# Side-chain preferences of a nanobody modelled against a TetR/AcrR regulator

## The sequences and the site

The target, a TetR/AcrR family transcriptional regulator from Coprobacillaceae (possibly a single domain): MSNKDIILKNANDLICIYGFNEVTVKMICEKSNISRKAFYNFYHDKYEILEEILIRDFVNEVDDLFDKFGRIELNRSIILEALYQRIYDNGKFYRKMIKTDTEYIFEKYLLKYMIELIKKY

The starting binder, a 125-residue nanobody: EVQLQASGGGFVQPGGSLRLSCAASGYAGGFLIMGWFRQAPGKEREFVSAIFTFSDSITYYADSVKGRFTISRDNSKNTVYLQMNSLRAEDTATYYCAPGRLRGGELVPRDEKYWGQGTQVTVSS

Backbone model:
């Protein structure tokens, strides 16, 4: 497991407990057993980590299906079912993000990635 | 057969410009994340730039090319481009386009089968 994968996993878990607003770079570094300097080699801030979690769960998932099944005629129903399963599998994270999105951070990133993706299909 | 064909390479002097194009055969044009990679002789493949094919505003660049290279796409042609300006000797490499997964602001290429032929860029005084 790479340092980026460890950071991503630990950030996801911390957000499940505390919510995005309360999670700090210091908390992520402590859980990941890395220095702040080492963290900044991978990410500028925690918002990049949030973006990568959403890309992993929504954009990479669609391409993973496309890559695995070759030439398939993906439709909105297949895509929505796959995305629902990813949200379900990471349900603690998404429930916590929804409950604690007082600064509209989660809404902003949903518009940036998920809604534009669904419109394509 | 699924492959991605890069084209538009050539010989240029330092400070020159080139524009690369990426054409997909088969279903390879359907990937949501596409990017450019390069490999110089005796060196490892390195990430250059990435774009989301469903949005023109979501782009990524390696630090070594930021401000000099611009990735773009043409929705009507399903084609990805790399505009390379202010070229330097260190940009000399074979350039490849491929689908990938985004990790930490860089693109990790998918299966080798998409790697494609590549196009040679040589920057020489």
């Amino acid at each position: 497991m790479s340092n980026k994968d460890i950071i991503l996993k630990n950030a996801n878990d911390l957000i499940c407990i505390y919510g995005f607003n309360e999670v700090t770079v210091k908390m992520i570094c402590e859980k990941s057993n890395i220095s702040r300097k080492a963290f900044y080699n991978f990410y500028h801030d925690k918002y990049e980590i949030l973006e990568e979690i959403l890309i992993r769960d929504f954009v990479n998932e669609v391409d993973d299906l496309f890559d695995k099944f070759g030439r398939i005629e993906l439709n909105r129903s297949i895509i929505l079912e796959a995305l629902y399963q990813r949200i379900y599998d990471n349900g603690k994270f998404y429930r916590k993000m929804i409950k604690t999105d007082t600064e509209y951070i989660f809404e902003k990133y949903l518009l940036k990635y998920m809604i534009e993706l669904i419109k394509k299909y | 057969e699924v492959q991605l064909q890069a084209s538009g390479g050539g010989f240029v002097q330092p400070g020159g410009s080139l524009r690369l194009s990426c054409a997909a055969s088969g279903y390879a044009g359907g990937f949501l994340i596409m990017g450019w990679f390069r490999q110089a002789p005796g060196k490892e493949r390195e990430f250059v730039s990435a774009i989301f094919t469903f949005s023109d505003s979501i782009t990524y660049y390696a630090d070594s090319v930021k401000g000099r290279f611009t990735i773009s796409r043409d929705n009507s042609k399903n084609t990805v481009y790399l505009q390379m300006n202010s070229l330097r000797a260190e940009d000399t490499a074979t350039y490849y386009c491929a689908p990938g997964r985004l990790r930490g602001g860089e693109l990790v290429p998918r299966d080798e089968k998409y790697w494609g032929q590549g196009t040679q860029v040589t920057v020489s005084s």

The site is largely helical. Its acidic residues, the target's Glu52, Asp63, Asp64 and Asp67, lie alongside a nonpolar surface formed by Ile55, Val59, Phe66, Tyr113 and Leu117, and the binder meets it with all three CDR loops. Numbering is sequential along each chain and follows no antibody scheme.

Every structure and outcome here is computed, and none is measured. Each mutant is built on, and compared with, the current lead, which is initially the starting design.

## The three loops on the helical face

The first mutant is F31K+F52W+L102F. The binder's Phe31 rests on the target's Asp63, Phe66 and Asp67, its Phe52 on Ile55, Val59 and Tyr113, and its Leu102 on Ile55. The mutant is predicted to engage the target far less strongly than the current lead. No reliable complex emerges. Two enlarged side chains may crowd the target's Ile55 while lysine gives up ring packing, but these effects cannot be separated.

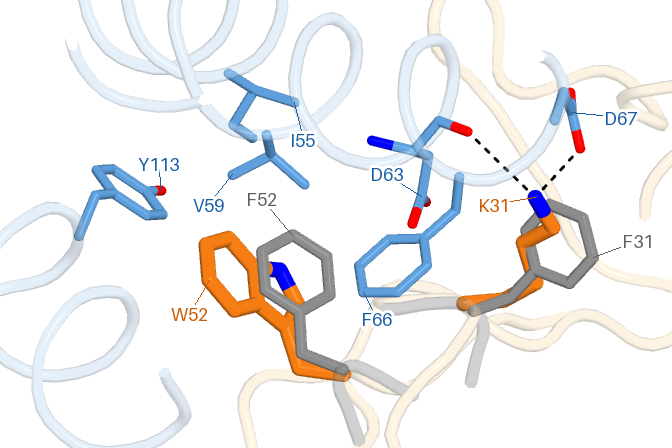
F31K and F52W beside the target's Ile55, Val59, Phe66 and Tyr113, with old side chains gray, new ones orange and target residues blue. The close-ups each come from a single predicted structure, whose polar contacts are dashed; the text goes by what most predictions agree on, which may be fewer bonds.

F31L+L32F+R103N alters Phe31 and two further binder residues. Leu32 lies against the target's Val59, Val62, Asp63, Leu117 and Lys120, while Arg103 only grazes Lys4, Asp5 and Glu52. Under these mutations, predicted binding is much worse. The binder's placement becomes uncertain, and either the redistributed bulk in CDR1 or the lost charge could be responsible.

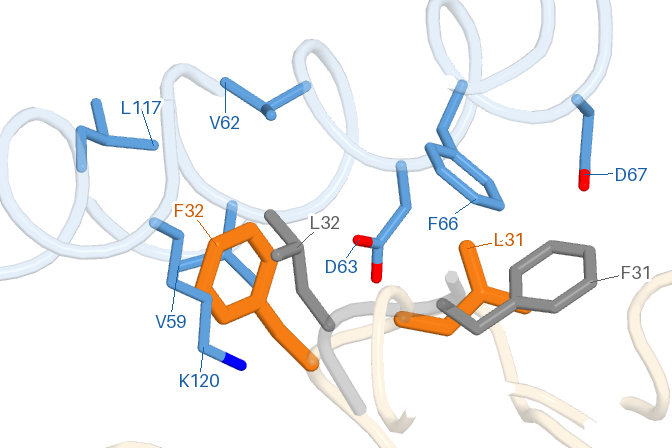
L32F and F31L with the target's Val59, Asp63, Phe66 and Leu117.

R103A changes that lightly touching arginine alone. The modelled interface becomes much weaker, with no dependable binding mode. Such slight contacts do not explain so large an effect. The arginine may provide longer-range attraction to the target's Asp5 and Glu52, or help to shape CDR3.

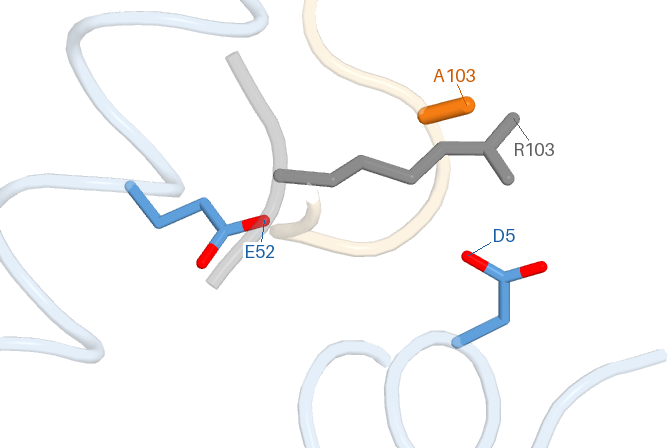
R103A, overlaid on the lead's pose, near the target's Asp5 and Glu52.

Y27S+F31I+I58V shrinks three binder side chains: Tyr27, which lies on the target's Phe66, Gly70 and Arg71; Phe31, which shares Phe66; and Ile58, which contacts Lys112 and Tyr113. The model expects binding to fall sharply and finds no convincing pose. Removing both rings from the target's Phe66 is a plausible cause, although the shorter residue at 58 may contribute.

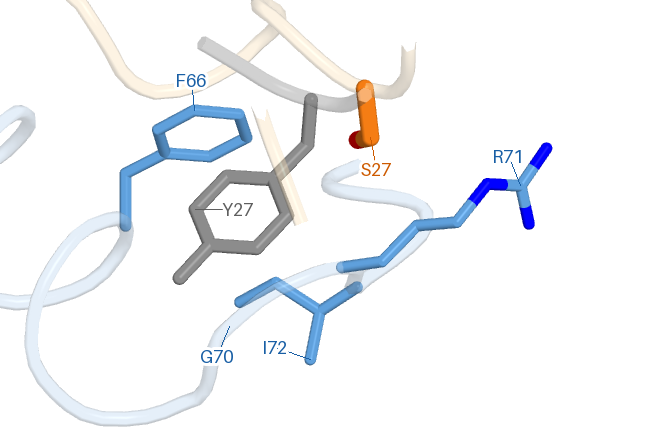
Y27S, overlaid on the lead's pose, with the target's Phe66, Gly70 and Arg71.

## CDR2 and the CDR3 arginines

D56G removes a CDR2 side chain that makes no lasting contact with the target. The mutant is expected to bind about on par with the current lead, which is retained. The glycine makes no steady contact either, so this aspartate appears to contribute little.

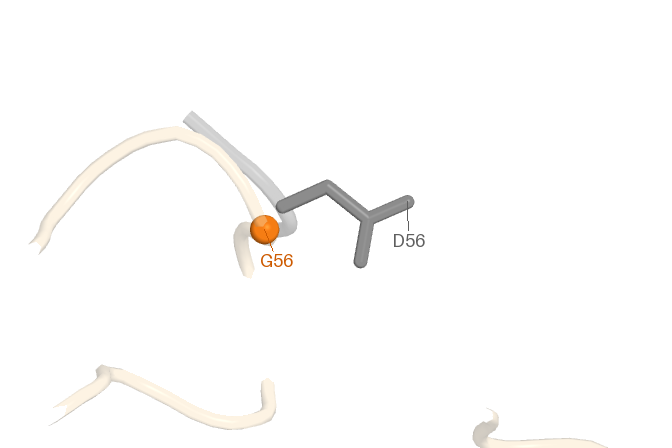
D56G, with no target residue close enough to be drawn.

F31L+R103K+G104N revisits the binder's Phe31, on the target's Phe66, and Arg103, near Asp5. It also replaces Gly104, whose backbone hydrogen-bonds to the target's Glu52. The combination would seem to leave predicted affinity far lower, and the binder cannot be placed reliably. Keeping a positive charge at 103 is not enough in this setting, perhaps because the ring at 31 or glycine's backbone freedom is also lost.

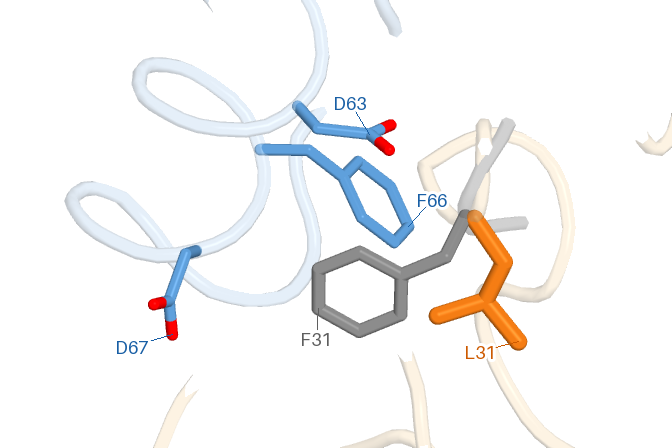
F31L, overlaid on the lead's pose, with the target's Asp63, Phe66 and Asp67.

Y27G+F54N+R101Y changes one residue in each loop. The binder's Tyr27 covers the target's Phe66, Phe54 meets Val59 and Glu116, and Arg101 touches Asn60 and forms a salt bridge with Asp64. The mutant is computed to engage the target much less strongly than the current lead. It has no settled pose, possibly because two packing rings and an ion pair disappear together.

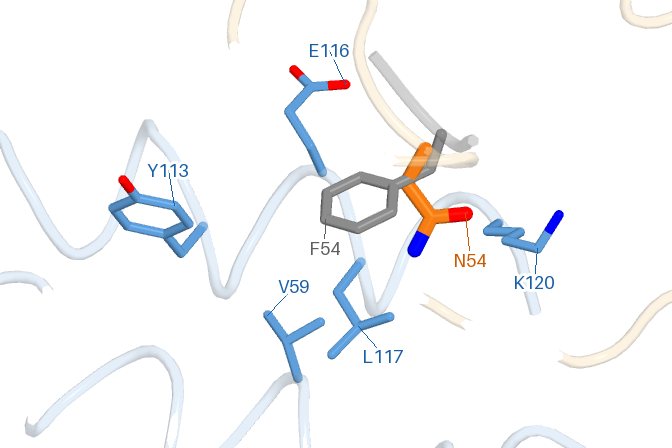
F54N, overlaid on the lead's pose, with the target's Val59, Tyr113 and Glu116.

R101Y isolates the replacement of the arginine paired with the target's Asp64. Predicted binding is again far worse, and no trustworthy complex forms. Tyrosine can donate a hydrogen bond but offers no positive charge, which suggests that the salt bridge matters. This mutation alone could account for the preceding result.

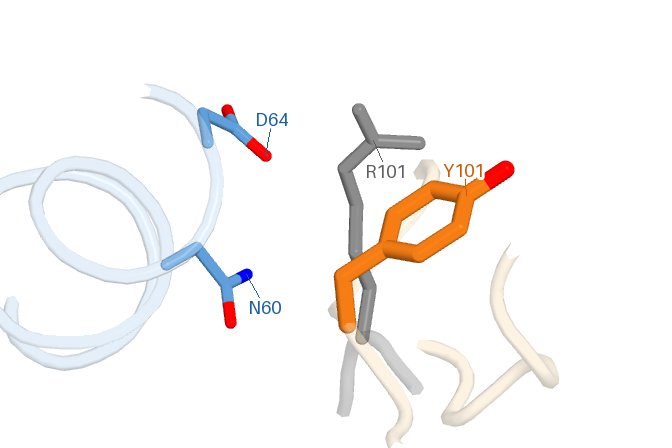
R101Y, overlaid on the lead's pose, with the target's Asn60 and Asp64.

S55G removes a CDR2 serine that has no steady contact with the target. The modelled interface becomes stronger, and this mutant becomes the current lead. Gly55 only brushes the target's Glu116, but the binder's nearby Thr53 gains a hydrogen bond to Lys120. Glycine permits backbone angles that serine disfavors, so the benefit may come from letting the loop settle against the target.

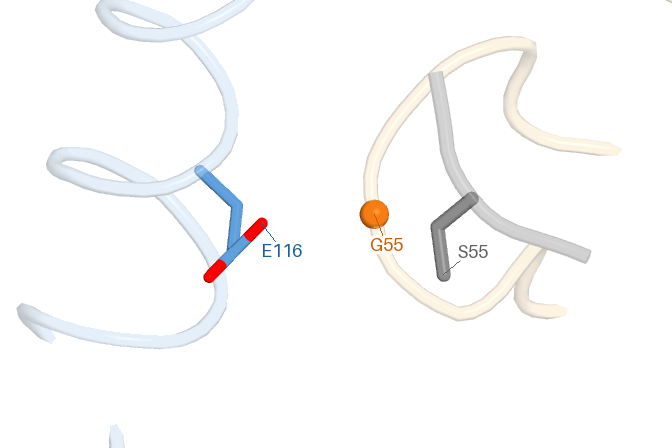
S55G beside the target's Glu116.

R110S shortens a binder arginine that lies against the target's Asp63, Asp64 and Asp67 and forms salt bridges with the last two. The model expects binding to fall steeply and gives no reliable arrangement. Serine has neither the reach nor the charge to span two carboxylates, which probably explains the loss.

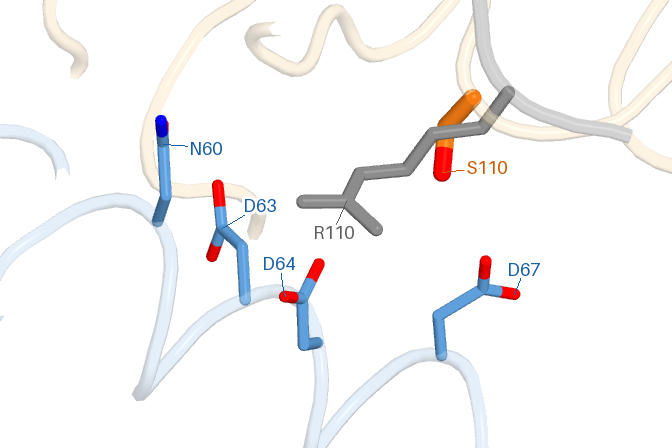
R110S, overlaid on the lead's pose, with the target's Asp63, Asp64 and Asp67.

## Around the target's Asp63 and Lys120

L32N+T53S+L107F again involves all three loops. The binder's Leu32 sits among the target's Val59, Val62, Asp63, Leu117 and Lys120, with a backbone hydrogen bond to Asp63. Thr53 bonds to Lys120, and Leu107 has no steady partner. The mutant is predicted to bind far more strongly than the current lead and replaces it, so all three mutations join S55G.

Asn32 keeps the backbone bond and adds hydrogen bonds to the target's Asp63, Lys120 and Tyr121. Ser53 preserves the bond to Lys120, while Phe107 remains without a steady contact. Elsewhere, the binder's Phe54 and framework Tyr60 gain packing and a hydrogen bond, respectively, with the target's Tyr113. Leu102 now packs on Glu52, and Arg101 ceases to pack on Asn60. An amide that both donates and accepts hydrogen bonds may suit the polar groups around position 32 better than leucine does, but no mutant isolates its contribution.

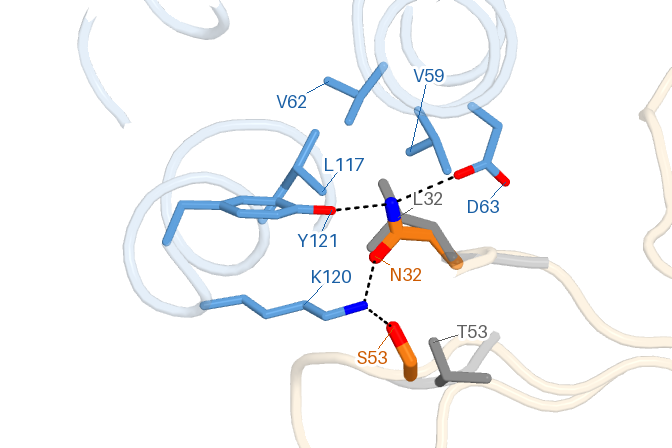
L32N and T53S with the target's Val59, Asp63, Lys120 and Tyr121.

F54L+R110P+K113S replaces the binder's Phe54, now against the target's Val59, Tyr113, Glu116 and Leu117. It also replaces Arg110, paired with Asp64 and Asp67, and Lys113, paired with Asp67. Predicted affinity appears far lower, with no well-defined pose. The target's Asp67 loses both of its positive partners, a likely cause given R110S, though the proline and the missing ring may add to the effect.

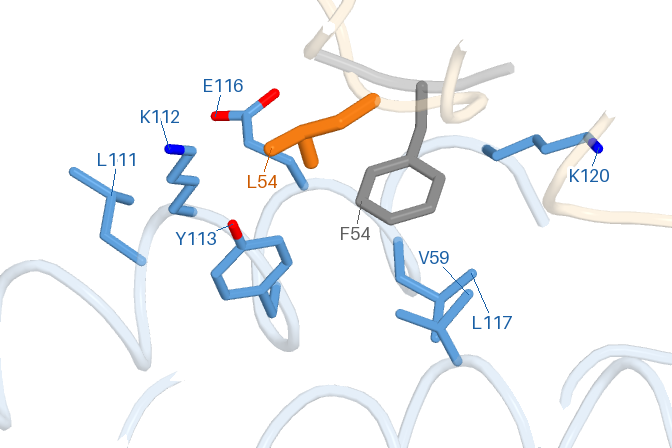
F54L, overlaid on the lead's pose, with the target's Val59, Tyr113, Glu116 and Leu117.

G29A+G30I+N32F adds bulk to CDR1. The binder's Gly29 has no steady contact, Gly30 skims the target's Asp63, Phe66, Lys120 and Tyr121, and Asn32 hydrogen-bonds to Asp63, Lys120 and Tyr121. The mutant is modelled as engaging the target much less strongly than the current lead, and its position is unresolved. Phenylalanine cannot make the amide's hydrogen bonds, and replacing the glycines may crowd or distort the loop.

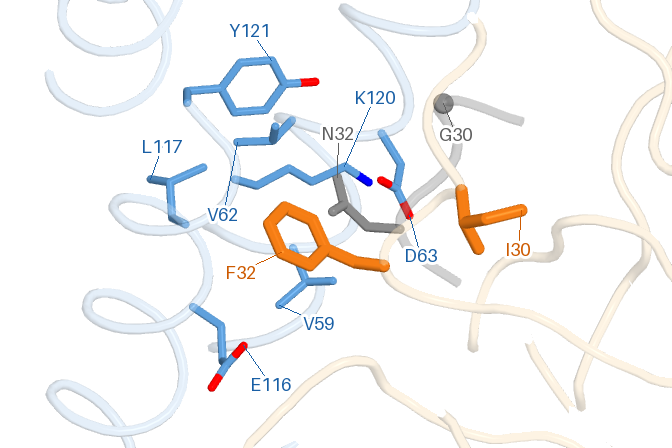
N32F and G30I with the target's Asp63, Lys120 and Tyr121.

## CDR3 and its neighbors along the acidic surface

R101Y returns on the current lead, where the arginine's only steady contact is the salt bridge to the target's Asp64. Predicted binding is much worse, again without a credible pose. The agreement across two backgrounds supports the inference that charge matters here more than packing on the target's Asn60.

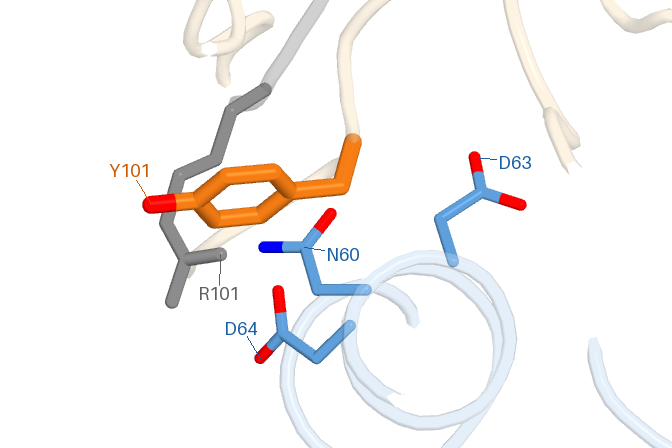
R101Y, overlaid on the lead's pose, with the target's Asn60, Asp63 and Asp64.

F54L+L102P+R103N alters the binder's Phe54, on the target's Tyr113 and Leu117, together with two CDR3 residues. Leu102 packs on Glu52 and Ile55 and makes a backbone hydrogen bond to Asn60, while Arg103 now forms a salt bridge with Asp5. The computed interface becomes far weaker, and no consistent complex is found. Proline restricts the backbone and lacks an amide hydrogen, while asparagine cannot form the ion pair. Either change, or the lost ring, might be the cause.

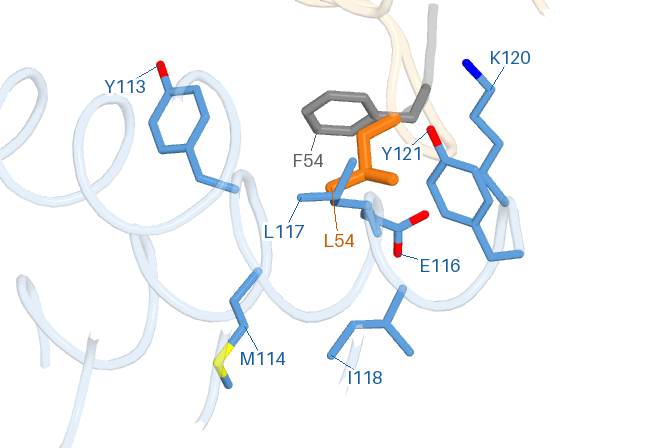
F54L, overlaid on the lead's pose, with the target's Tyr113, Glu116 and Leu117.

G105V adds a branched side chain where the binder's backbone hydrogen-bonds to the target's Glu52. The model expects binding to fall markedly. A pose is still obtained, in which Val105 packs on the target's Phe42 and Tyr43 but the bond to Glu52 is gone. Valine probably disfavors the backbone shape that makes this bond, and the new nonpolar contacts do not seem to compensate.

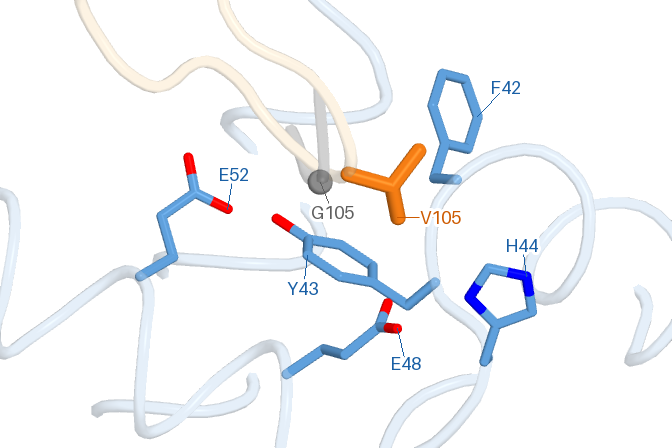
G105V with the target's Phe42, Tyr43 and Glu52.

G30F+G104R+R110E changes the binder's Gly30, which skims the target's Asp63 and Phe66; Gly104, whose backbone bonds to Glu52; and Arg110, which bridges Asp64 and Asp67. The mutant is expected to show far weaker binding than the current lead and cannot be positioned with confidence. Glutamate at 110 would presumably repel the aspartates, and large side chains may fit poorly at both glycine positions.

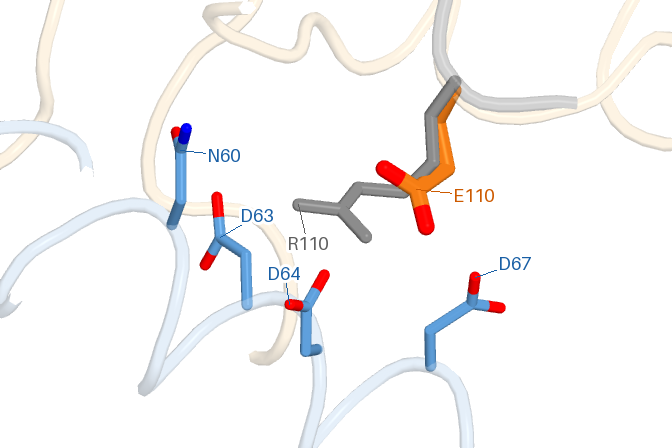
R110E, overlaid on the lead's pose, with the target's Asp63, Asp64 and Asp67.

N32Y+I33T+G105Q replaces the binder's Asn32, with its hydrogen bonds to the target's Asp63, Lys120 and Tyr121. It also replaces Ile33, which packs on Val59 and bonds through its backbone to Asp63, and Gly105, which bonds to Glu52. The combination would seem to leave modelled affinity much lower.

Tyr32 keeps the backbone bond to the target's Asp63, packs on Val59, Asp63, Leu117 and Lys120, and hydrogen-bonds to the backbone of Glu116, but the amide's network is lost. Thr33 scarcely reaches Asp63, and Gln105 has no steady contact. Although the binder's Gly30 gains a backbone bond to Lys120, CDR2 loses contacts from Phe52 to Tyr113, Ser53 to Lys120 and Ile58 to Lys112. The larger residue at 32 may displace CDR2, but the other two mutations could share responsibility.

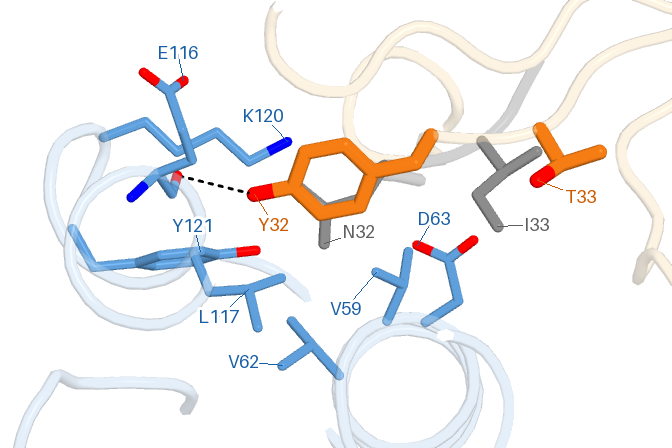
N32Y and I33T with the target's Val59, Asp63, Glu116 and Lys120.

## What the target wants from a binder

The best design overall carries L32N+T53S+S55G+L107F. It has a confidently modelled interface and is predicted to bind far better than the starting design.

Its sequence is: EVQLQASGGGFVQPGGSLRLSCAASGYAGGFNIMGWFRQAPGKEREFVSAIFSFGDSITYYADSVKGRFTISRDNSKNTVYLQMNSLRAEDTATYYCAPGRLRGGEFVPRDEKYWGQGTQVTVSS

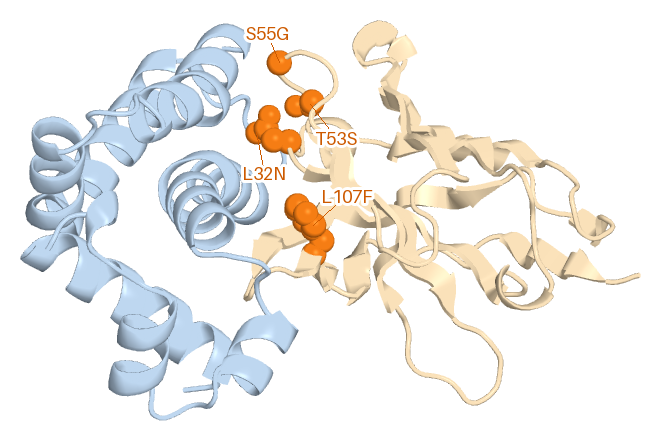
The final complex, with the target pale blue, the binder pale orange and side chains that differ from the start as orange spheres.

The predictions favor long, positively charged side chains facing the target's acids. The binder's Arg101 pairs with Asp64, Arg103 with Asp5, and Arg110 with Asp64 and Asp67. Each is supported by a single mutation with a large predicted cost. Lys113 also pairs with Asp67 but is never tested alone.

They also favor small residues in the loops. Gly55 improves predicted binding, apparently through the fit of CDR2, and Gly105, like Gly104, presents its backbone to the target's Glu52. At position 32, the favored design has a compact asparagine that hydrogen-bonds to Asp63, Lys120 and Tyr121, with Ser53 also reaching Lys120.

The nonpolar surface is covered by the binder's Tyr27 and Phe31 on the target's Phe66, and by Ile33, Phe52, Phe54, Ile58 and Leu102 across Ile55, Val59, Tyr113 and Leu117. The predictions support keeping this packing, although these positions are only changed in combinations.

The changes to avoid are loss or reversal of the arginines' charge and added bulk at 105. With less certainty, the predictions also disfavor aromatic residues at 32, large side chains at 30 and 104, and proline at 102 or 110.